The target is an AlpA family phage regulatory protein from Enterobacterales, possibly just one domain of it. The binding site spans several helices and the loops beside them, including stretches near both ends of the chain. Our binder is a 125-residue nanobody, numbered sequentially rather than by an antibody scheme.

Target sequence: MKAQNHSLSALPTTGMIRPKNLALLLGISESTIWRKVKNGTLPRPIKLSERVSAFDAIEINHWLVECRGETL

Starting nanobody: QVQLVESGGGSVQAGGSLRLSCAASGSTSRIIIMGWFRQAPGKEREGVAALLTKIGETYYADSVKGRFTVSLDNAKNTVYLQMNSLKPEDTALYYCAALLRLNDDEDNLKFKQYWGQGTQVTVSA

Computed backbone of the complex, before any changes:
Amino acid sequence: MKAQNHSLSALPTTGMIRPKNLALLLGISESTIWRKVKNGTLPRPIKLSERVSAFDAIEINHWLVECRGETL
Amino acid sequence: QVQLVESGGGSVQAGGSLRLSCAASGSTSRIIIMGWFRQAPGKEREGVAALLTKIGETYYADSVKGRFTVSLDNAKNTVYLQMNSLKPEDTALYYCAALLRLNDDEDNLKFKQYWGQGTQVTVSA
């Protein structure tokens, strides 16, 4: 059965999420964020400058859909 | 699991204000985002406003920026939507939603979104 219009879109607009804020939102460490980027289980961030990276909110919303689960 | 109960909907004339409330109960410590969606007849459900519960950061749809404010009372696990300068195009069924993190396994994160039953907002010209 095709999934209904389940909005796992937790963010109603586009924008950028800094790695520290993403870590806080997900309840994980920043090192876990970077490990997931490195091993391909989290979308790659966009480089805003040589020392600043951030995640696209649209891509994070899509990733949340991929991480859908069920309560026990 | 969580239950979400919306209230505060009603009818107002254009230019008026309404404040919606959404009380959450159950596994509320697992909530990472709370927000509001709306659906007008014949239209797709759209996101209106969201609040990241752990850090307090807020996001708004462009159509409501400057008019709507989302806020959270952590002690009551209640999110609010203050709607000012209402327009007829804001007429819709408004839904509270909560995104939960389901497990503690950082290598296999799982999430689920829960929905309230909705509260009707009608804005007459």

Every structure and outcome here is a computational prediction, untested by experiment. Each design is built on and compared with the baseline, the best sequence so far. Swaps are always in the nanobody, and target residues are marked as such.

## Design 1

The swaps are I33→V, E57→D, Y59→W and L109→N. I33 rests on target A10 and L25, E57 hydrogen-bonds to target N21, Y59 covers target L11 and P12, and L109 meets target I28 and W63. Predicted affinity is far lower. No reliable pose emerges, so we cannot apportion blame, and the starting sequence remains the baseline.

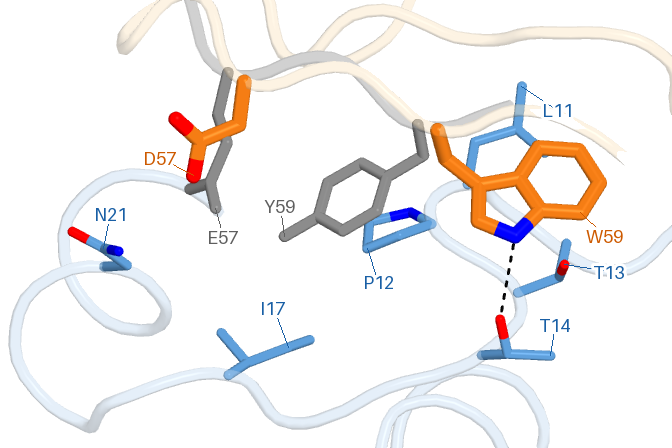
Y59→W and E57→D near target L11, P12 and N21, with old side chains gray, new ones orange and target residues blue. In every panel, a dashed line is a polar contact in that particular model; the text follows the consensus of the predictions, so the two can differ.

## Design 2

Next come L52→P, L109→F, F111→E and Y114→V. L52 touches target L25, L109 touches target I28 and W63, and Y114 grazes target T71. F111 nestles among target L26, W63, L64 and C67, its backbone hydrogen-bonding to that of target C67 and G69. The set is predicted to diminish binding sharply and is dropped. The pose is uncertain, though a charge in F111's greasy pocket is a natural suspect.

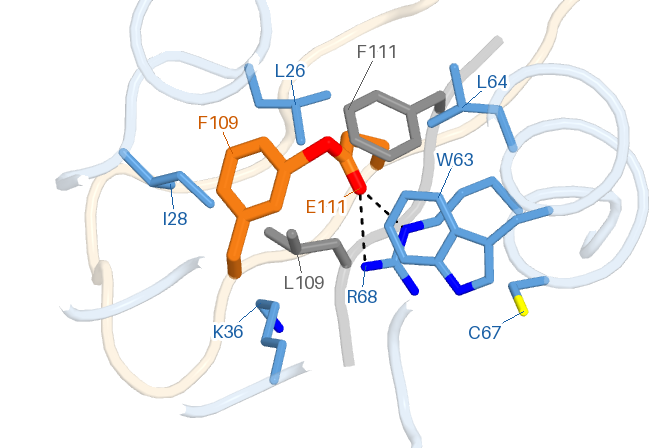
F111→E and L109→F beside target L26, I28, W63 and L64.

## Design 3

L52→W and L102→F enlarge two leucines, which lie against target L25 and target G69 and E70, respectively. Predicted affinity is lower, and we keep the baseline. W52 reaches target L11 and I17 as well as L25, but F102 retains only target G69. Y59 also loses target P12, and K112 its salt bridge to target E70. The added bulk may disturb neighboring contacts.

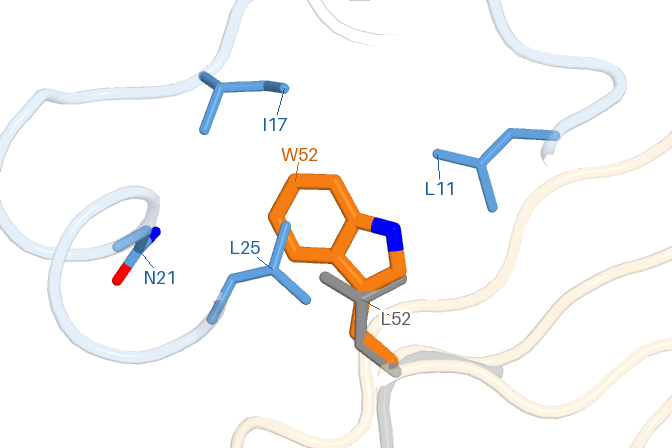
L52→W among target L11, I17, N21 and L25.

## Design 4

This design combines I55→N, E57→R, R101→W and D107→W. I55 leans on target N21 and L24, E57 bonds to target N21, R101 hydrogen-bonds to the target backbone at L26 and G27, and D107 pairs with target R35. Predicted affinity falls steeply, so none is kept. No dependable pose results; trading two charged contacts for bulky rings may contribute.

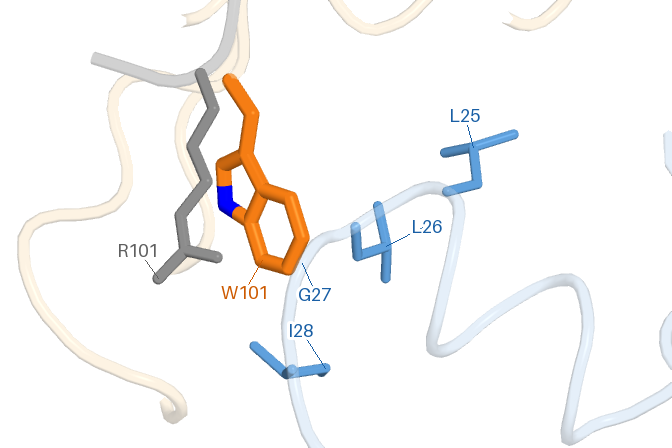
R101→W, overlaid on the baseline pose, near target L26 and G27.

## Design 5

D107→Q and L109→R alter the salt bridge to target R35 and the contact with target I28 and W63. The pair is predicted to diminish binding greatly and is discarded. The nanobody cannot be placed with confidence. Plausibly, removing an acid and adding a base suits a surface bearing target R35 and K36 poorly.

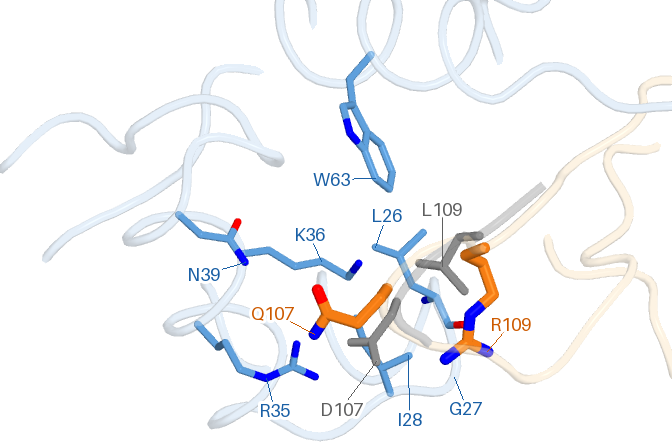
L109→R and D107→Q, overlaid on the baseline pose, near target I28, R35, K36 and W63.

## Design 6

Here we have I55→S, where the isoleucine touches target N21 and L24, and K110→L, where the lysine lies along target G69. Predicted affinity is lower, leaving the baseline unchanged. S55 only brushes target L24, L110 keeps target G69, and the K112 bridge to target E70 disappears. Perhaps less positive charge near that acid matters, but the two swaps are not separated.

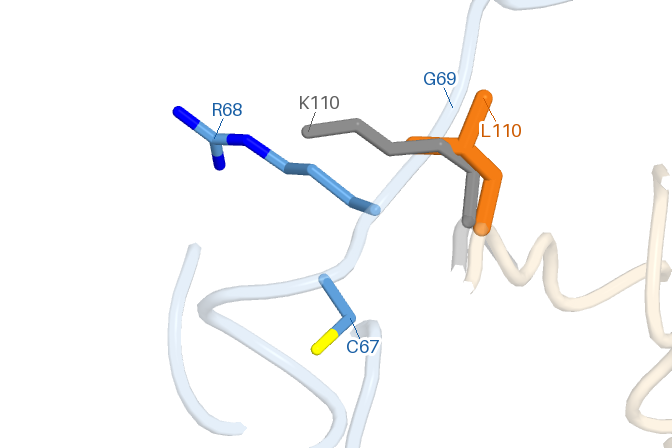
K110→L beside target C67, R68 and G69.

## Design 7

N108→S changes a residue with no lasting target contact, and K112→G changes the partner of target E70. Together they are predicted to diminish binding, and neither is retained. S108 still makes no stable contact, while G112 merely skims target T71. The missing salt bridge is the simplest explanation, although glycine could also loosen the loop.

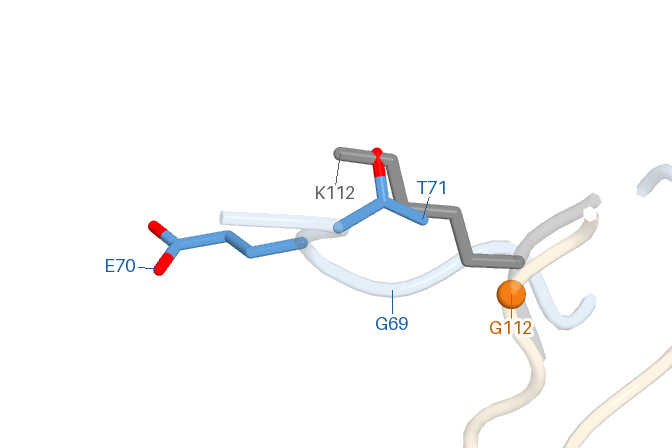
K112→G near target G69, E70 and T71.

## Design 8

The swaps are K54→W, E57→H, R101→F and E106→T. K54 grazes target L24, E57 bonds to target N21, and R101 to the target backbone at L26 and G27. E106 lies on target I28 and T32, hydrogen-bonding to T32 and, through a backbone link, to target K36. Predicted affinity is much lower, and the baseline stands. With no trustworthy pose, we can only suspect the cost of changing several hydrogen-bonding groups at once.

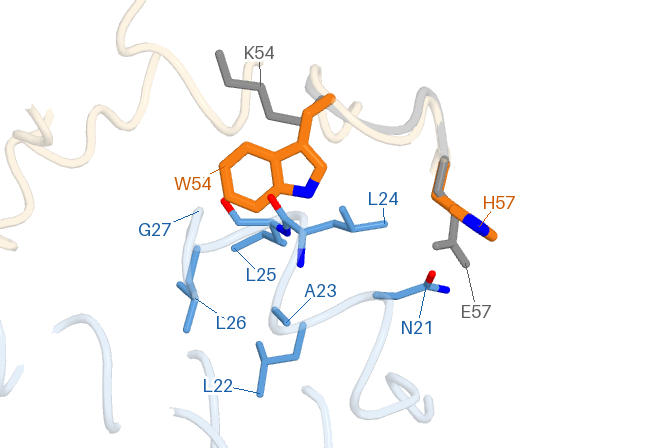
K54→W and E57→H, overlaid on the baseline pose, near target N21, L24 and L25.

## Design 9

E106→N and K112→T change the residue contacting target I28, T32 and K36 and the one paired with target E70. This is predicted to diminish binding, so both revert. N106 holds target I28 and K36 but loses T32, and T112 settles on target T71 with no salt bridge. The shorter, neutral side chains probably cannot replace those polar contacts.

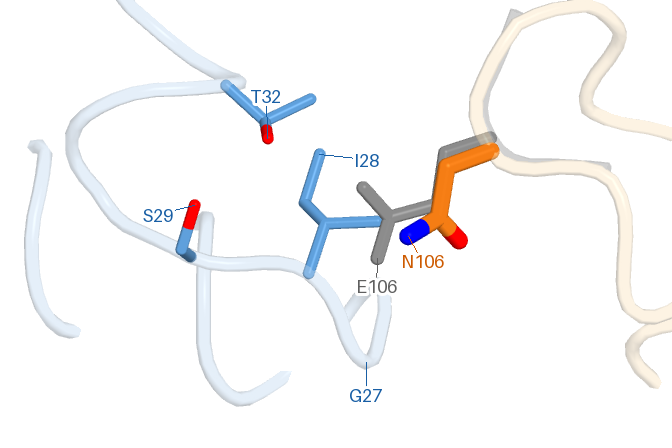
N106 from the E106→N swap, near target I28, S29 and T32.

## Design 10

Now Y59→W, L102→T, E106→H and D107→E go in together. Y59 covers target L11 and P12, L102 touches target G69 and E70, E106 engages target I28, T32 and K36, and D107 pairs with target R35. Predicted affinity is lower, and the set is dropped. The pose is too uncertain for contacts to explain why.

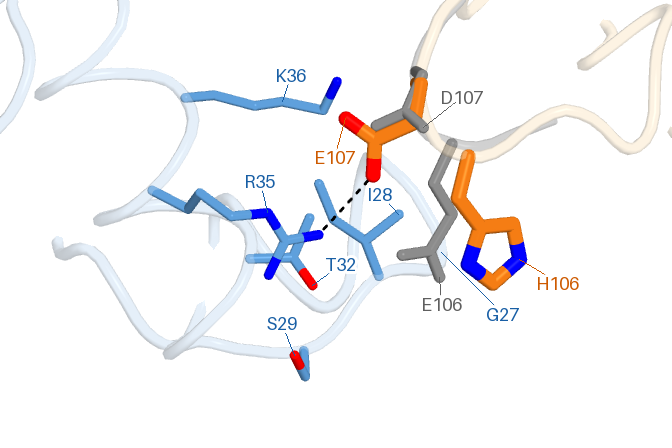
E106→H and D107→E near target T32, R35 and K36.

## Design 11

I33→E changes the residue on target A10 and L25, and F111→G the one amid target L26, W63, L64 and C67. A large fall in predicted affinity leaves the baseline in place. No convincing pose is found. Either swap could be responsible, since one puts a charge against nonpolar surface and the other would empty a pocket.

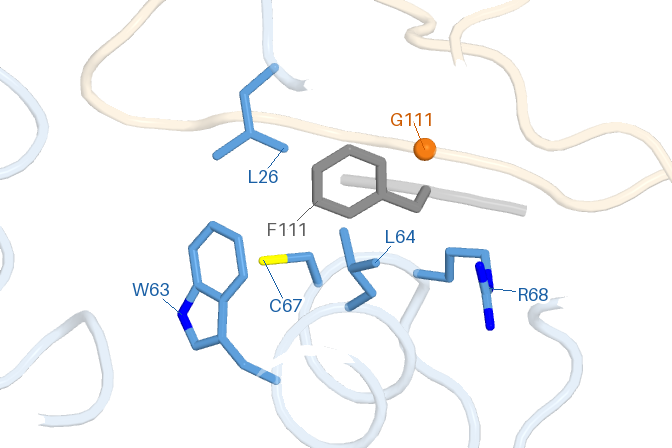
F111→G amid target L26, W63, L64 and C67.

## Design 12

This one carries R30→N, K54→R, L102→I and N108→I. R30 and N108 have no persistent target contacts, K54 grazes target L24, and L102 touches target G69 and E70. The combination is predicted to diminish binding and is not kept. R54 and I108 make only glancing contacts, and I102 leaves the target. K110 and K112 lose target G69 and E70 too, suggesting a looser grip on the target's C-terminal tail.

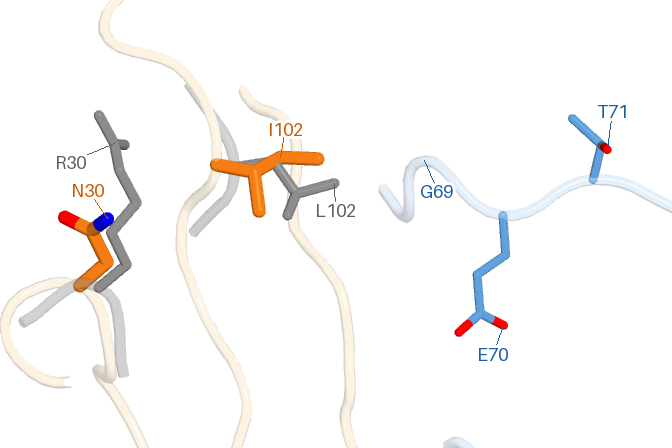
L102→I and R30→N, with target G69, E70 and T71.

## Design 13

We try I32→V, I33→V, Y59→N and L109→E. Both isoleucines touch target L25, with I33 also on target A10; Y59 meets target L11 and P12, and L109 target I28 and W63. Predicted affinity is far lower, so the starting sequence stays. The pose is unresolved, but all four swaps reduce hydrophobic surface, a likely cost.

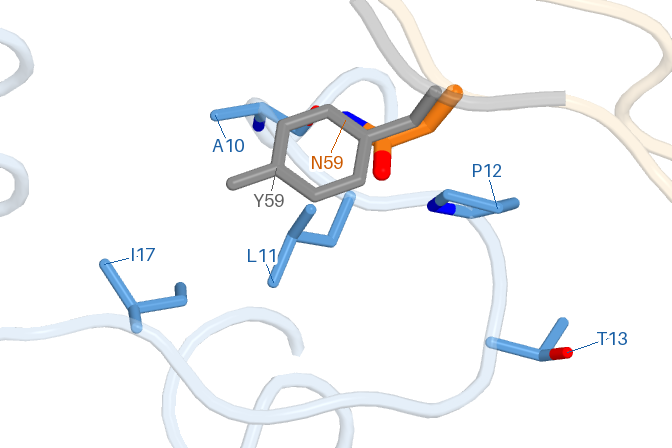
Y59→N near target L11, P12 and I17.

## Design 14

Y59→F removes the hydroxyl from the ring on target L11 and P12, and R101→K shortens the residue bonded to the target backbone at L26 and G27. The pair is predicted to boost binding and becomes the baseline. F59 adds target G15 and I17, while K101 keeps the L26 hydrogen bond and lies against that residue, giving up G27. A wholly nonpolar ring may fit this patch better, though either swap could supply the gain.

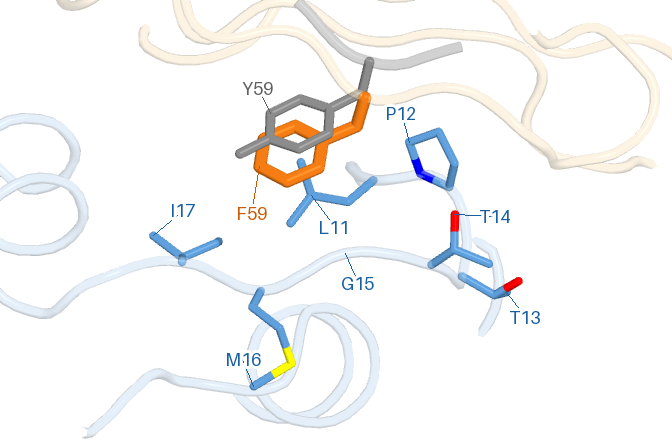
Y59→F beside target L11, P12, G15 and I17.

## Design 15

The swaps are L99→I, D107→I, L109→Y and F111→L. In this baseline, L99 touches target A10 and L64, D107 pairs with target R35, L109 meets target I28, and F111 fills the pocket by target W63. They are predicted to diminish binding severely, and none carries forward. No firm pose remains; the lost acid and smaller pocket residue are both candidates.

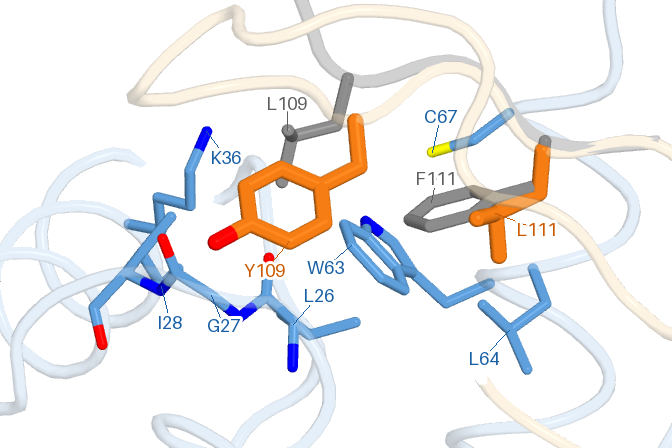
F111→L and L109→Y, overlaid on the baseline pose, near target I28, W63 and L64.

## Design 16

I33→A changes a residue now on target L11 and L25, and F59→K one spanning target L11, P12, G15 and I17. Predicted affinity is lower, so the baseline is still design 14. A33 scarcely reaches target L11, K59 keeps only target P12, and framework F37 loses target S9. Both swaps thin the nonpolar packing, which probably explains the decline.

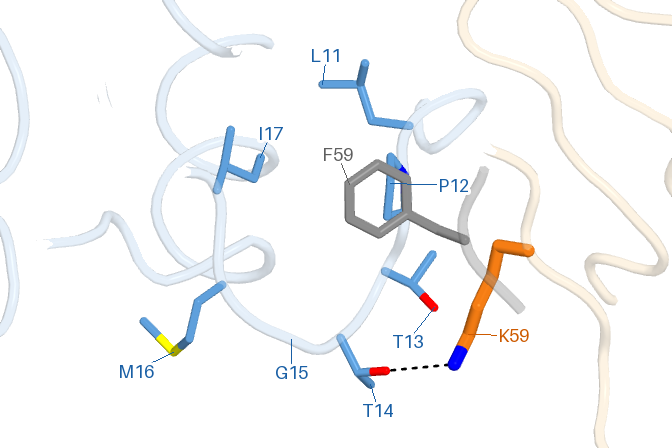
F59→K near target L11, P12 and I17.

## Design 17

This design takes I32→V, I55→S, E57→L and F59→M. I32 touches target L25, I55 target N21, L24 and L25, E57 bonds to target N21, and F59 spans target L11, P12, G15 and I17. Predicted affinity is higher, and all four are kept. V32 holds target L25, S55 keeps only target L24, and K54 now rests there too. L57 lies against target N21 without the hydrogen bond, and M59 retains target P12, G15 and I17.

Nonpolar side chains at 57 and 59 may suit this face, but no swap is isolated. I32→V and I55→S both appeared in losing designs, a reminder that a group's result need not apply to each member.

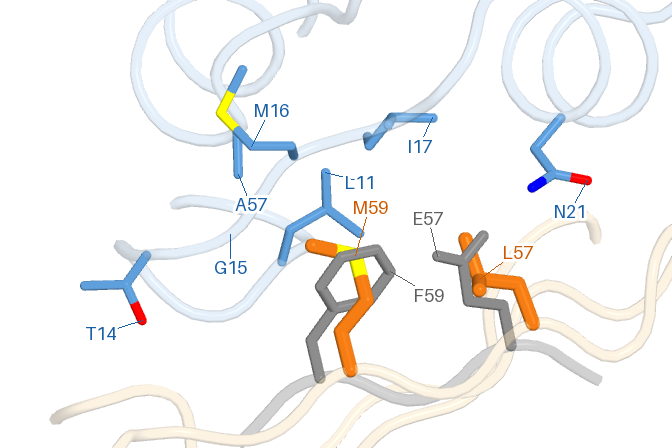
F59→M and E57→L near target G15, I17 and N21.

## What the target wants

Design 17 is the best overall, with a confidently modelled interface and far higher predicted affinity than the start. It carries I32→V, I55→S, E57→L, Y59→M and R101→K.

Final nanobody: QVQLVESGGGSVQAGGSLRLSCAASGSTSRIVIMGWFRQAPGKEREGVAALLTKSGLTMYADSVKGRFTVSLDNAKNTVYLQMNSLKPEDTALYYCAALLKLNDDEDNLKFKQYWGQGTQVTVSA

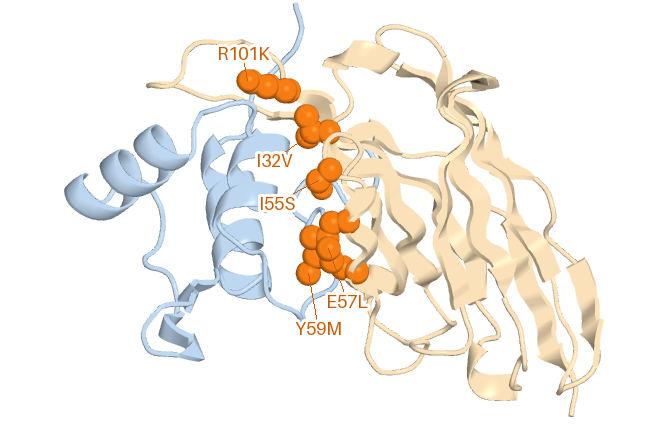
The final complex, with the target pale blue, the nanobody pale orange and the changed side chains as orange spheres.

The predictions favor a hydrophobic core with charged contacts around it, though every swap was tested in company. Nanobody V32, I33 and L52 cover target L25, and F37, A50 and L99 meet the target's S9 to P12 stretch. Position 59 does best with phenylalanine or methionine against target P12, G15 and I17, while 57 accepts leucine and 55 a small serine. F111 belongs in the pocket of target L26, W63, L64 and C67, with L102 on the target's tail.

Among polar contacts, the predictions favor lysine or arginine at 101 for the target L26 backbone, acidic E106 and D107 toward target T32 and R35, and K112 opposite target E70. They argue against charges at 33 or 59, extra bulk at 52 and 102 together, and losing the E70 salt bridge. Every design replacing F111 or L109 fares far worse, so both are best left alone, although L109 makes no steady contact in the final model and its role is unclear.